# A minibinder at a strand edge of a bacterial glycosyltransferase

A tryptophan on a helix marks one end of this site on a bacterial glycosyltransferase. The helix continues through hydrophobic residues to a glutamate, and beside it runs a β-strand with backbone groups available for pairing.

Target sequence: MAQKKPRVVIAVPLATPWIYWRTVAAILELKKPDQVDLMVFQGALVDRARNHLIKQMLCHPMKATHILFLDYDILPPPDTLTKLLTAQKPLITGLYRKRLPPYEFMAFTKKSSGKYEPLSLKPGQTSPLPIDVAGAGCLLIERNVLEKIPSPWFTSEWRGEGHLSEDFSFCEKAREAGFPLFVDPTVRPVHLETVGIGTEPGGGVQFEPMD

Starting binder, 69 residues: MMNIYILLPKKFVERVLRELKKEDPELYELVEPLITDYDDDHKLMRASEEKFLEIFKLELKVAYKVAKR

Modelled complex:
């Protein structure tokens, strides 16, 4: 069977009235296949913004084959889209970290206990790795995954001991539908964080998170 | 060439366009034709990458003059 050219929607959900200018520049500078459109949705909770972007992508006349979710505070390397597409996986993410200490990976594997732990990455690993859940800040999804999972794709909910994020909920739905999730360890986006710089009472440097 | 679609709350867009028409008519004339209704709650700004950069360069020229102070 012939492999068709990818048609990609880059999708940016905005729960805030702003986006890092560096992220906009990184999107414009991405290496892209011939058919790529950018979609931005502002003004809703992030799970609802992602669901709206999926609906917009699925109904769009371009008949997109993939959606790439990028968060407003992510700097994708220029070859992000090329590498993620080349892997030919139903779901695949770049490898990035949380914005707050201890800056753990946003890619996770499930322990026998049922709890998720950050990925343990072996030195020299360059091939895509299967994982169980990840944040959606740099996530490429094939169209057929979204067609097989009923809306809403992203949901936030309380479960017993804590909150299950919308990203993890989606990843679990996809796994239950038979679609494995991968991470490409060679795609390493930067996760931007703004900090205040202050002075401790003793004269040392104080770092204050801005949110 | 990439096309850019930005969905924004309707009332926010209406307010911004009203202020833009008063404060920067040149930019208003570039931006207003790119905006259409999407649904009851949203407007859509649609632009080619080239048009988006044209609008952005105008914004930067103004910001650069202010920043030189």
């Amino acid at each position: 069977m012939a492999q068709k050219k990818p048609r990609v929607v880059i999708a940016v959900p905005l729960a805030t009235p702003w986006i890092y200018w560096r992220t906009v520049a990184a999107i414009l500078e991405l290496k892209k296949p011939d058919q790529v459109d950018l979609m931005v949705f502002q003004g809703a909770l992030v799970d609802r913004a992602r669901n709206h972007l999926i609906k917009q992508m699925l109904c769009h006349p371009m008949k997109a084959t993939h959606i790439l979710f990028l968060d407003y505070d992510i700097l994708p390397p220029p070859d992000t889209l090329t590498k993620l597409l080349t892997a030919q996986k139903p779901l695949i993410t770049g490898l990035y970290r949380k914005r707050l200490p201890p800056y753990e990976f946003m890619a996770f594997t499930k322990k026998s206990s049922g709890k998720y732990e950050p990925l343990s990455l072996k030195p020299g690993q360059t091939s895509p790795l299967p994982i169980d859940v990840a944040g959606a800040g740099c996530l490429l999804i094939e169209r057929n995954v979204l067609e097989k999972i009923p809306s809403p794709w992203f949901t936030s909910e309380w479960r017993g001991e804590g909150h299950l994020s919308e990203d993890f909920s989606f990843c679990e739905k996809a796994r239950e539908a038979g679609f494995p999730l991968f991470v490409d360890p060679t795609v390493r986006p930067v996760h931007l964080e703004t900090v205040g710089i202050g002075t401790e009472p003793g004269g040392g440097v104080q770092f204050e998170p801005m949110d | 060439m990439m096309n850019i679609y930005i969905l924004l709350p309707k009332k926010f867009v209406e307010r911004v366009l009203r202020e833009l028409k008063k404060e920067d008519p040149e930019l208003y004339e570039l931006v207003e034709p790119l905006i259409t209704d999407y649904d009851d709650d949203h407007k859509l700004m649609r632009a080619s990458e080239e048009k988006f950069l044209e609008i952005f360069k105008l914004e930067l020229k103004v910001a650069y003059k202010v920043a030189k102070r």

All structures and changes in binding described here come from computational prediction, with nothing measured at the bench.

In the starting complex, binder residues Asn3, Tyr5 and Leu7 of the first strand pair with the backbone of target Leu38, Val40 and Gln42. The binder's third helix lies against the target helix, where binder Phe56 meets the tryptophan, Trp21.

## H42F

His42, in the binder's third strand, rests against target Phe41. With phenylalanine in its place, predicted affinity falls. The mutant has no reliably modelled binding mode, so the cause is unclear, and the starting design remains the running best.

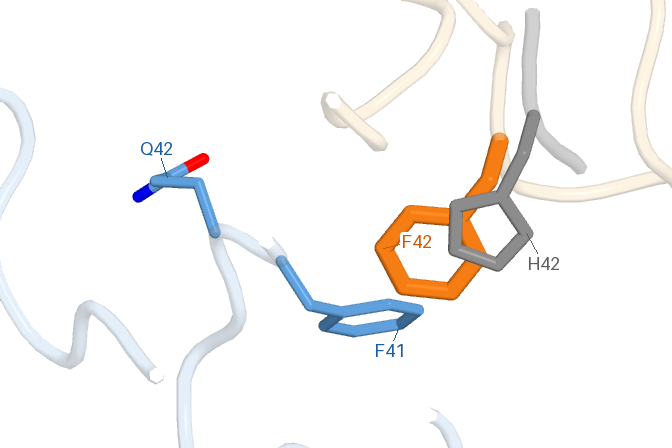
H42F near target Phe41 and Gln42, with the old side chain in gray, the new one in orange and target residues in blue. These views use one predicted model apiece and draw its polar contacts as dashes; a bond that most other predictions lack is treated as absent in the text.

## I4M

Binder Ile4 sits in the pairing strand against target Leu38. Methionine here is predicted to destabilize the complex and is dropped. The binder's placement becomes uncertain, perhaps because a flexible, unbranched side chain supports the strand less well than β-branched isoleucine.

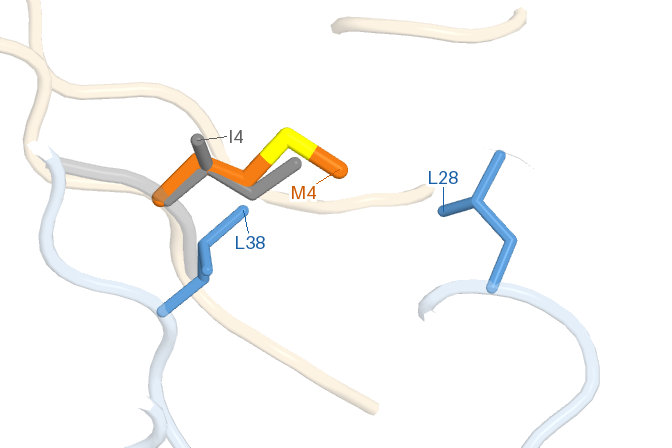
I4M beside target Leu28 and Leu38.

## D39S

Asp39, in the binder's second strand, only grazes target His52. The serine mutant scores below the running best, so aspartate stays. No dependable pose emerges, and so faint an original contact does little to explain why.

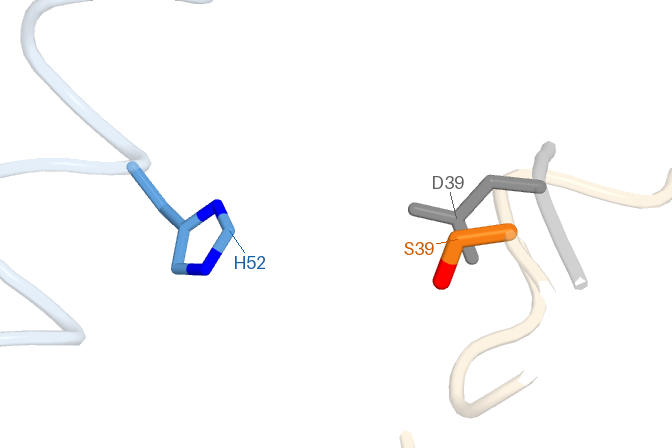
D39S with target His52.

## N3Q

Binder Asn3 uses its backbone to hydrogen-bond with target Asp37 and Leu38. Predicted affinity rises with glutamine, and this mutant becomes the running best.

The local bonds are unchanged. Elsewhere, binder Phe12 reaches target Pro17, and binder His42 bonds to the backbone of target Gln42. Binder Met2, Leu8 and Phe56 lose their respective contacts with target Leu38, Gln42 and Trp21. The benefit may come from a shift in how the whole binder sits.

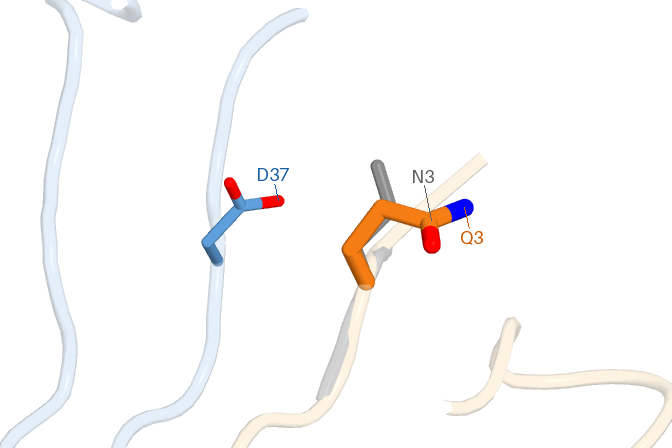
N3Q next to target Asp37.

## L53R

Leu53, on the binder's third helix, makes only glancing contact with target Leu28. Arginine is predicted to stabilize the complex greatly and is carried forward with N3Q.

Arg53 lies against target Leu28, hydrogen-bonds to its backbone and forms a salt bridge with target Glu29. Arginine probably suits this spot because its aliphatic stem covers the leucine while its charged tip finds polar partners. Binder Phe56 also regains target Trp21 and binder Tyr38 bonds to target His52, although binder His42 lets go of target Phe41 and Gln42.

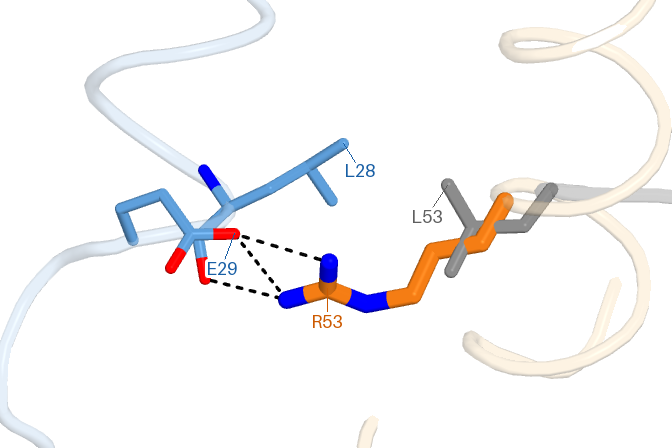
L53R with target Leu28 and Glu29.

## F52V

Binder Phe52 covers Val24 and Leu28 on the target helix. Valine scores far below the running best and is discarded. It hardly reaches Leu28, and binder Phe56 and Leu60 lose touch with target Ala25 and Trp21, respectively. The smaller side chain likely leaves the space between the helices underfilled.

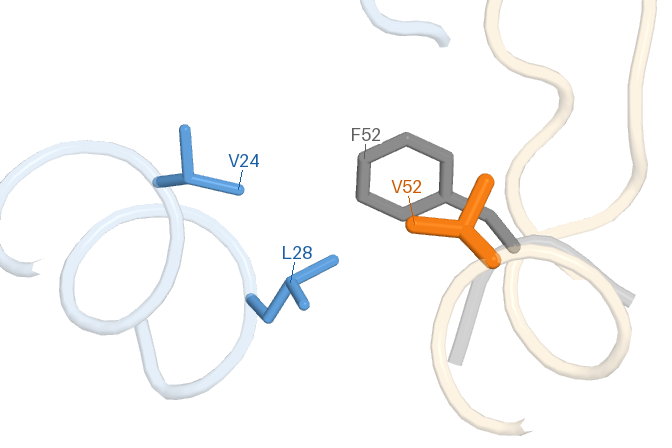
F52V facing target Val24 and Leu28.

## I6P

In the middle of the pairing strand, binder Ile6 contacts target Val40. Predicted affinity falls sharply with proline, which is not kept. The mutant cannot be placed with confidence. Proline lacks an amide hydrogen and restricts the backbone, so it plausibly distorts the strand.

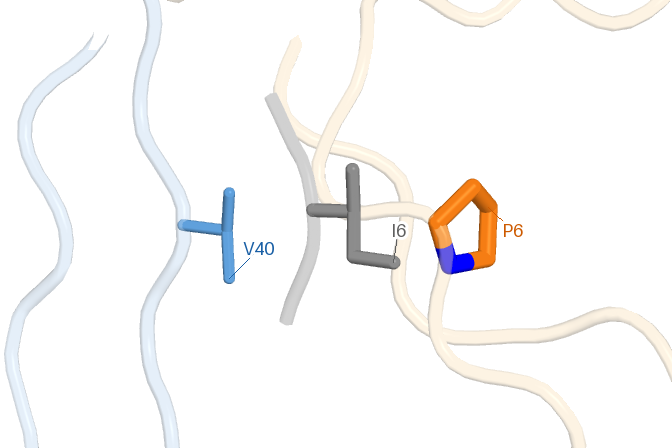
I6P laid onto the earlier design's pose, near target Val40.

## R53F

This substitution puts phenylalanine in place of binder Arg53, which engages target Leu28 and Glu29. It is predicted to destabilize the complex severely, and arginine stays. No trustworthy pose results, but phenylalanine can form neither the salt bridge nor the side-chain hydrogen bond. Taken with the earlier leucine, this suggests that hydrophobic bulk alone serves the position poorly.

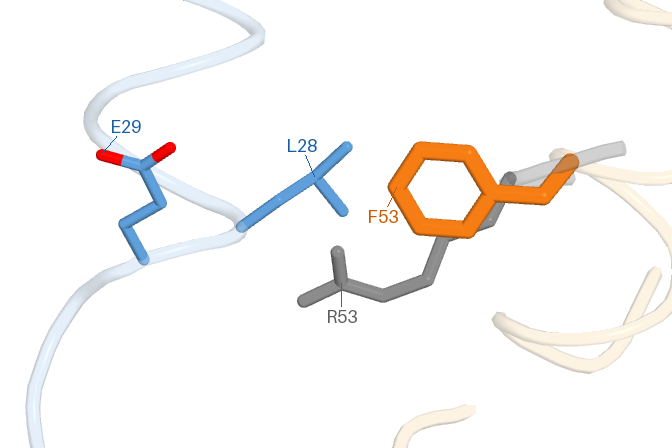
R53F beside target Leu28 and Glu29.

## I6M

Methionine replaces binder Ile6, the neighbor of target Val40. The mutant scores below the running best and is set aside. Met6 still touches Val40, but the binder loses its packing against target Pro17 and its hydrogen bond to target His52, while picking up contacts with target Phe41 and Gln42. Both results here fit a preference for a residue that holds the strand extended.

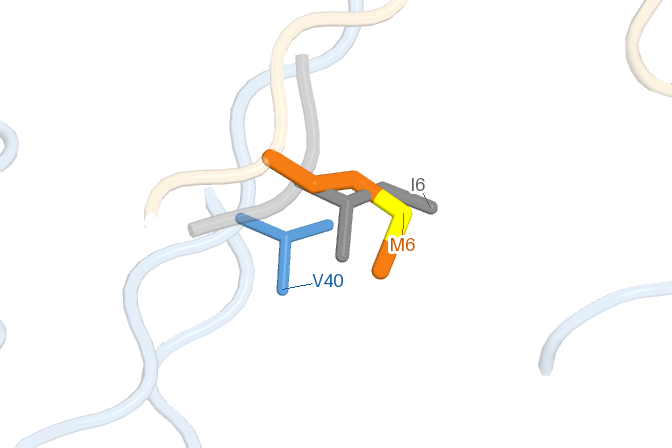
I6M against target Val40.

## I4V

Valine trims one carbon from binder Ile4, which leans on target Leu38. Predicted affinity is essentially unchanged, and isoleucine is retained. Val4 keeps the contact. Set beside the methionine result, this suggests that β-branching matters more than the extra carbon.

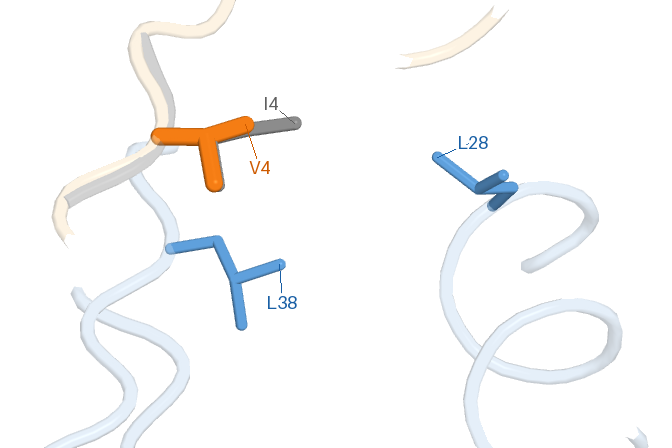
I4V with target Leu28 and Leu38.

## L7T

Binder Leu7 pairs with the backbone of target Val40 and Gln42 and lies against target Phe41. Threonine scores above the running best and joins N3Q and L53R.

Thr7 preserves all these contacts. Binder His42 recovers target Phe41 and its bond to the backbone of target Gln42, while binder Leu8 leaves target Pro17. A smaller, β-branched residue may favor the strand and leave room for His42.

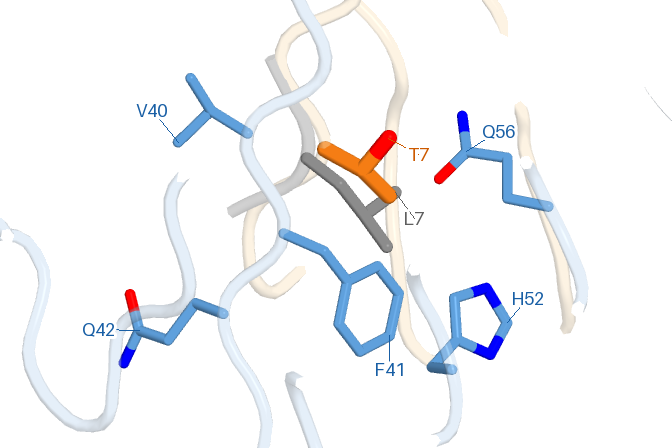
L7T among target Val40, Phe41, Gln42, His52 and Gln56.

## I4V alongside Thr7

With threonine now in the same strand, valine again replaces binder Ile4 against target Leu38. The mutant scores about level with the running best and is not adopted. The contact persists, so the two β-branched residues appear interchangeable in both backgrounds.

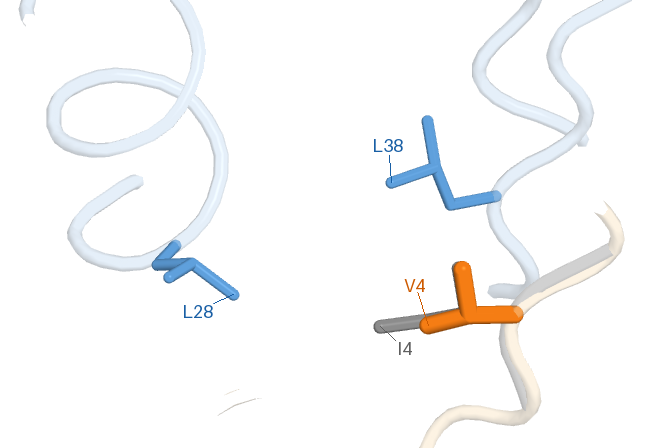
I4V near target Leu28 and Leu38.

## K43L

Lys43, in the binder's third strand, has no lasting contact with the target. Leucine lowers predicted affinity, so lysine remains. Leu43 also stays off the target, while binder Thr7 and Tyr38 gain hydrogen bonds to target Gln56. These contacts do not account for the decline.

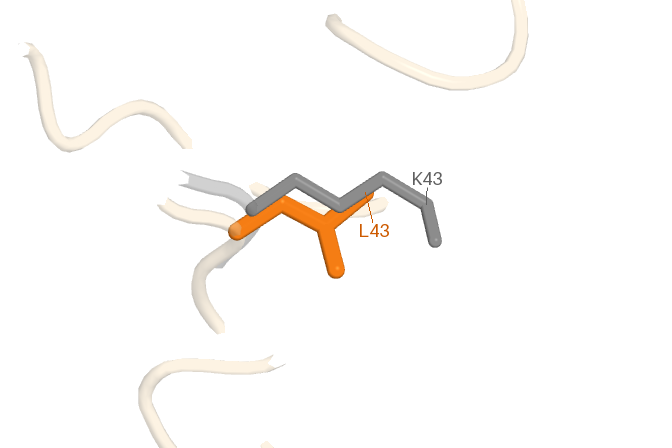
K43L, with no target residue close enough to be drawn.

## K68A

Binder Lys68 lies at the end of the third helix without a steady target partner. Alanine leaves the predicted stability of the complex about the same and is not carried forward. It makes no steady contact either, which probably explains the tolerance.

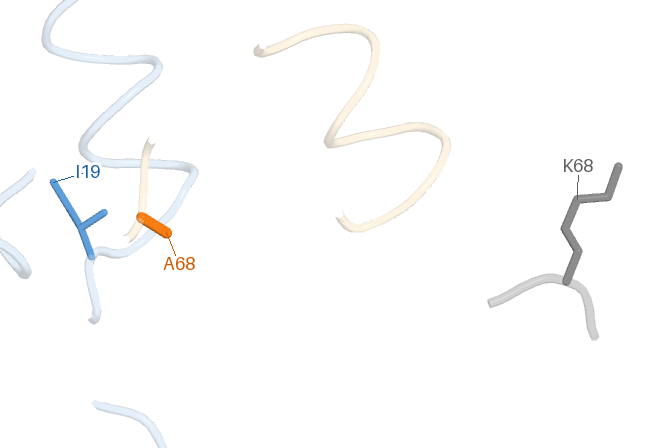
K68A with target Ile19, the old binder laid onto the new pose.

## K21R

Lys21, in the binder's first helix, does not consistently touch the target. Predicted affinity holds steady with arginine, and the running best stands. Arg21 keeps the positive charge and gains no partner, so the interface likely sees little difference.

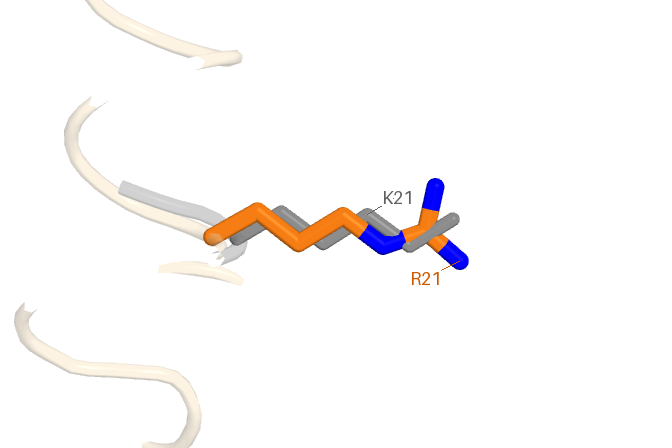
K21R, with no target residue near enough to show.

## F52W

Tryptophan enlarges the ring of binder Phe52, which sits on target Val24 and Leu28. Predicted affinity falls steeply, and phenylalanine is kept.

Trp52 makes no consistent target contact. Binder Arg53 and His42 lose their hydrogen bonds to the target backbone, and binder Phe12 leaves target Pro17, although the pairing strand adds contacts. With valine apparently too small and tryptophan too large, the position seems to demand a close fit.

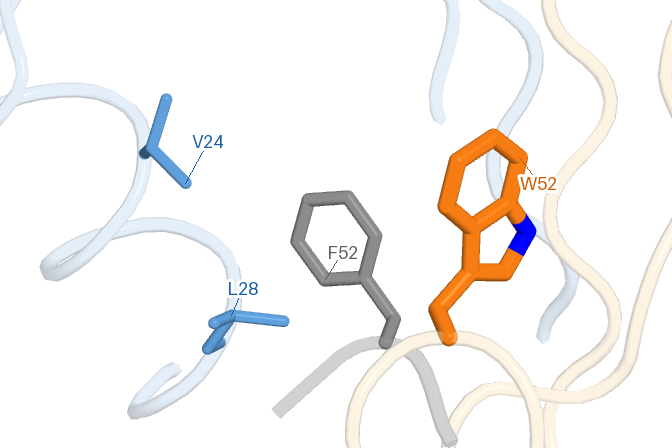
F52W beside target Val24 and Leu28.

## E49W

In the running best, Glu49 on the binder's third helix just brushes target Leu28. Tryptophan is predicted to destabilize the complex strongly and is rejected.

Trp49 does settle against Leu28, and the pairing strand gains contacts with target Asp37, Gln56 and His60. However, the binder loses packing against target Val36 and Pro17 and its hydrogen bond to target His52. The bulky ring may win its local contact by displacing the rest of the binder.

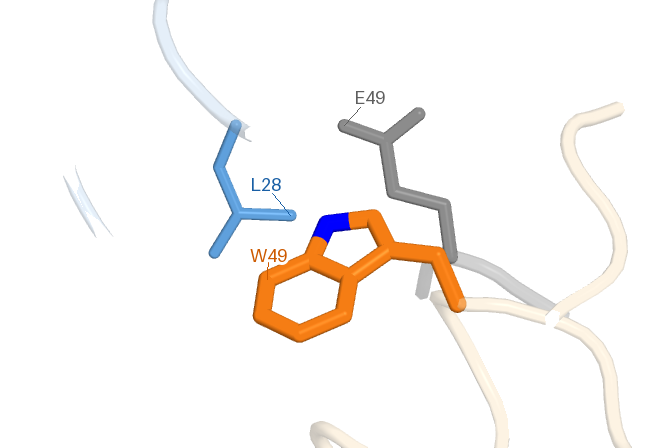
E49W next to target Leu28.

## N3Q, L7T and L53R together

The best design overall carries these three substitutions, and its predicted affinity is far above that of the start. Its interface is modelled with confidence.

Final sequence: MMQIYITLPKKFVERVLRELKKEDPELYELVEPLITDYDDDHKLMRASEEKFREIFKLELKVAYKVAKR

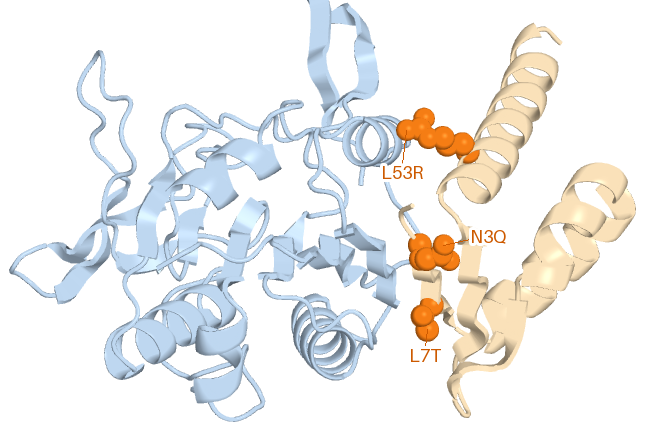
The final complex, with the target in pale blue, the binder in pale orange and side chains that differ from the start as orange spheres.

## What this target wants from a binder

The predictions favor a binder strand, positions 3 to 7, paired with the backbone of target Leu38, Val40 and Gln42. β-branched side chains suit it: isoleucine or valine at 4, isoleucine at 6 and threonine at 7. Glutamine is preferred to asparagine at 3, though no new local contact explains why. Around this strand, binder Tyr5 covers target Met39 and His60, binder Tyr38 engages target His52, and binder His42 meets target Phe41 and Gln42. Neither tyrosine is tested by substitution.

Against the target helix, the predictions favor phenylalanine at binder position 52, fitted to target Val24 and Leu28, and arginine at 53, reaching the backbone of target Leu28 and the charge of target Glu29. That arginine gives the largest predicted gain. Binder Phe56, also untested, extends the hydrophobic patch to target Trp21.

On the binder, the predictions argue against methionine at 4 or 6, proline at 6, a much smaller or larger residue at 52, a purely hydrophobic one at 53, tryptophan at 49 and phenylalanine at 42. Conservative or small substitutions outside the interface, K21R and K68A, bring no predicted gain, while D39S and K43L suggest that even residues with little target contact can be costly to change.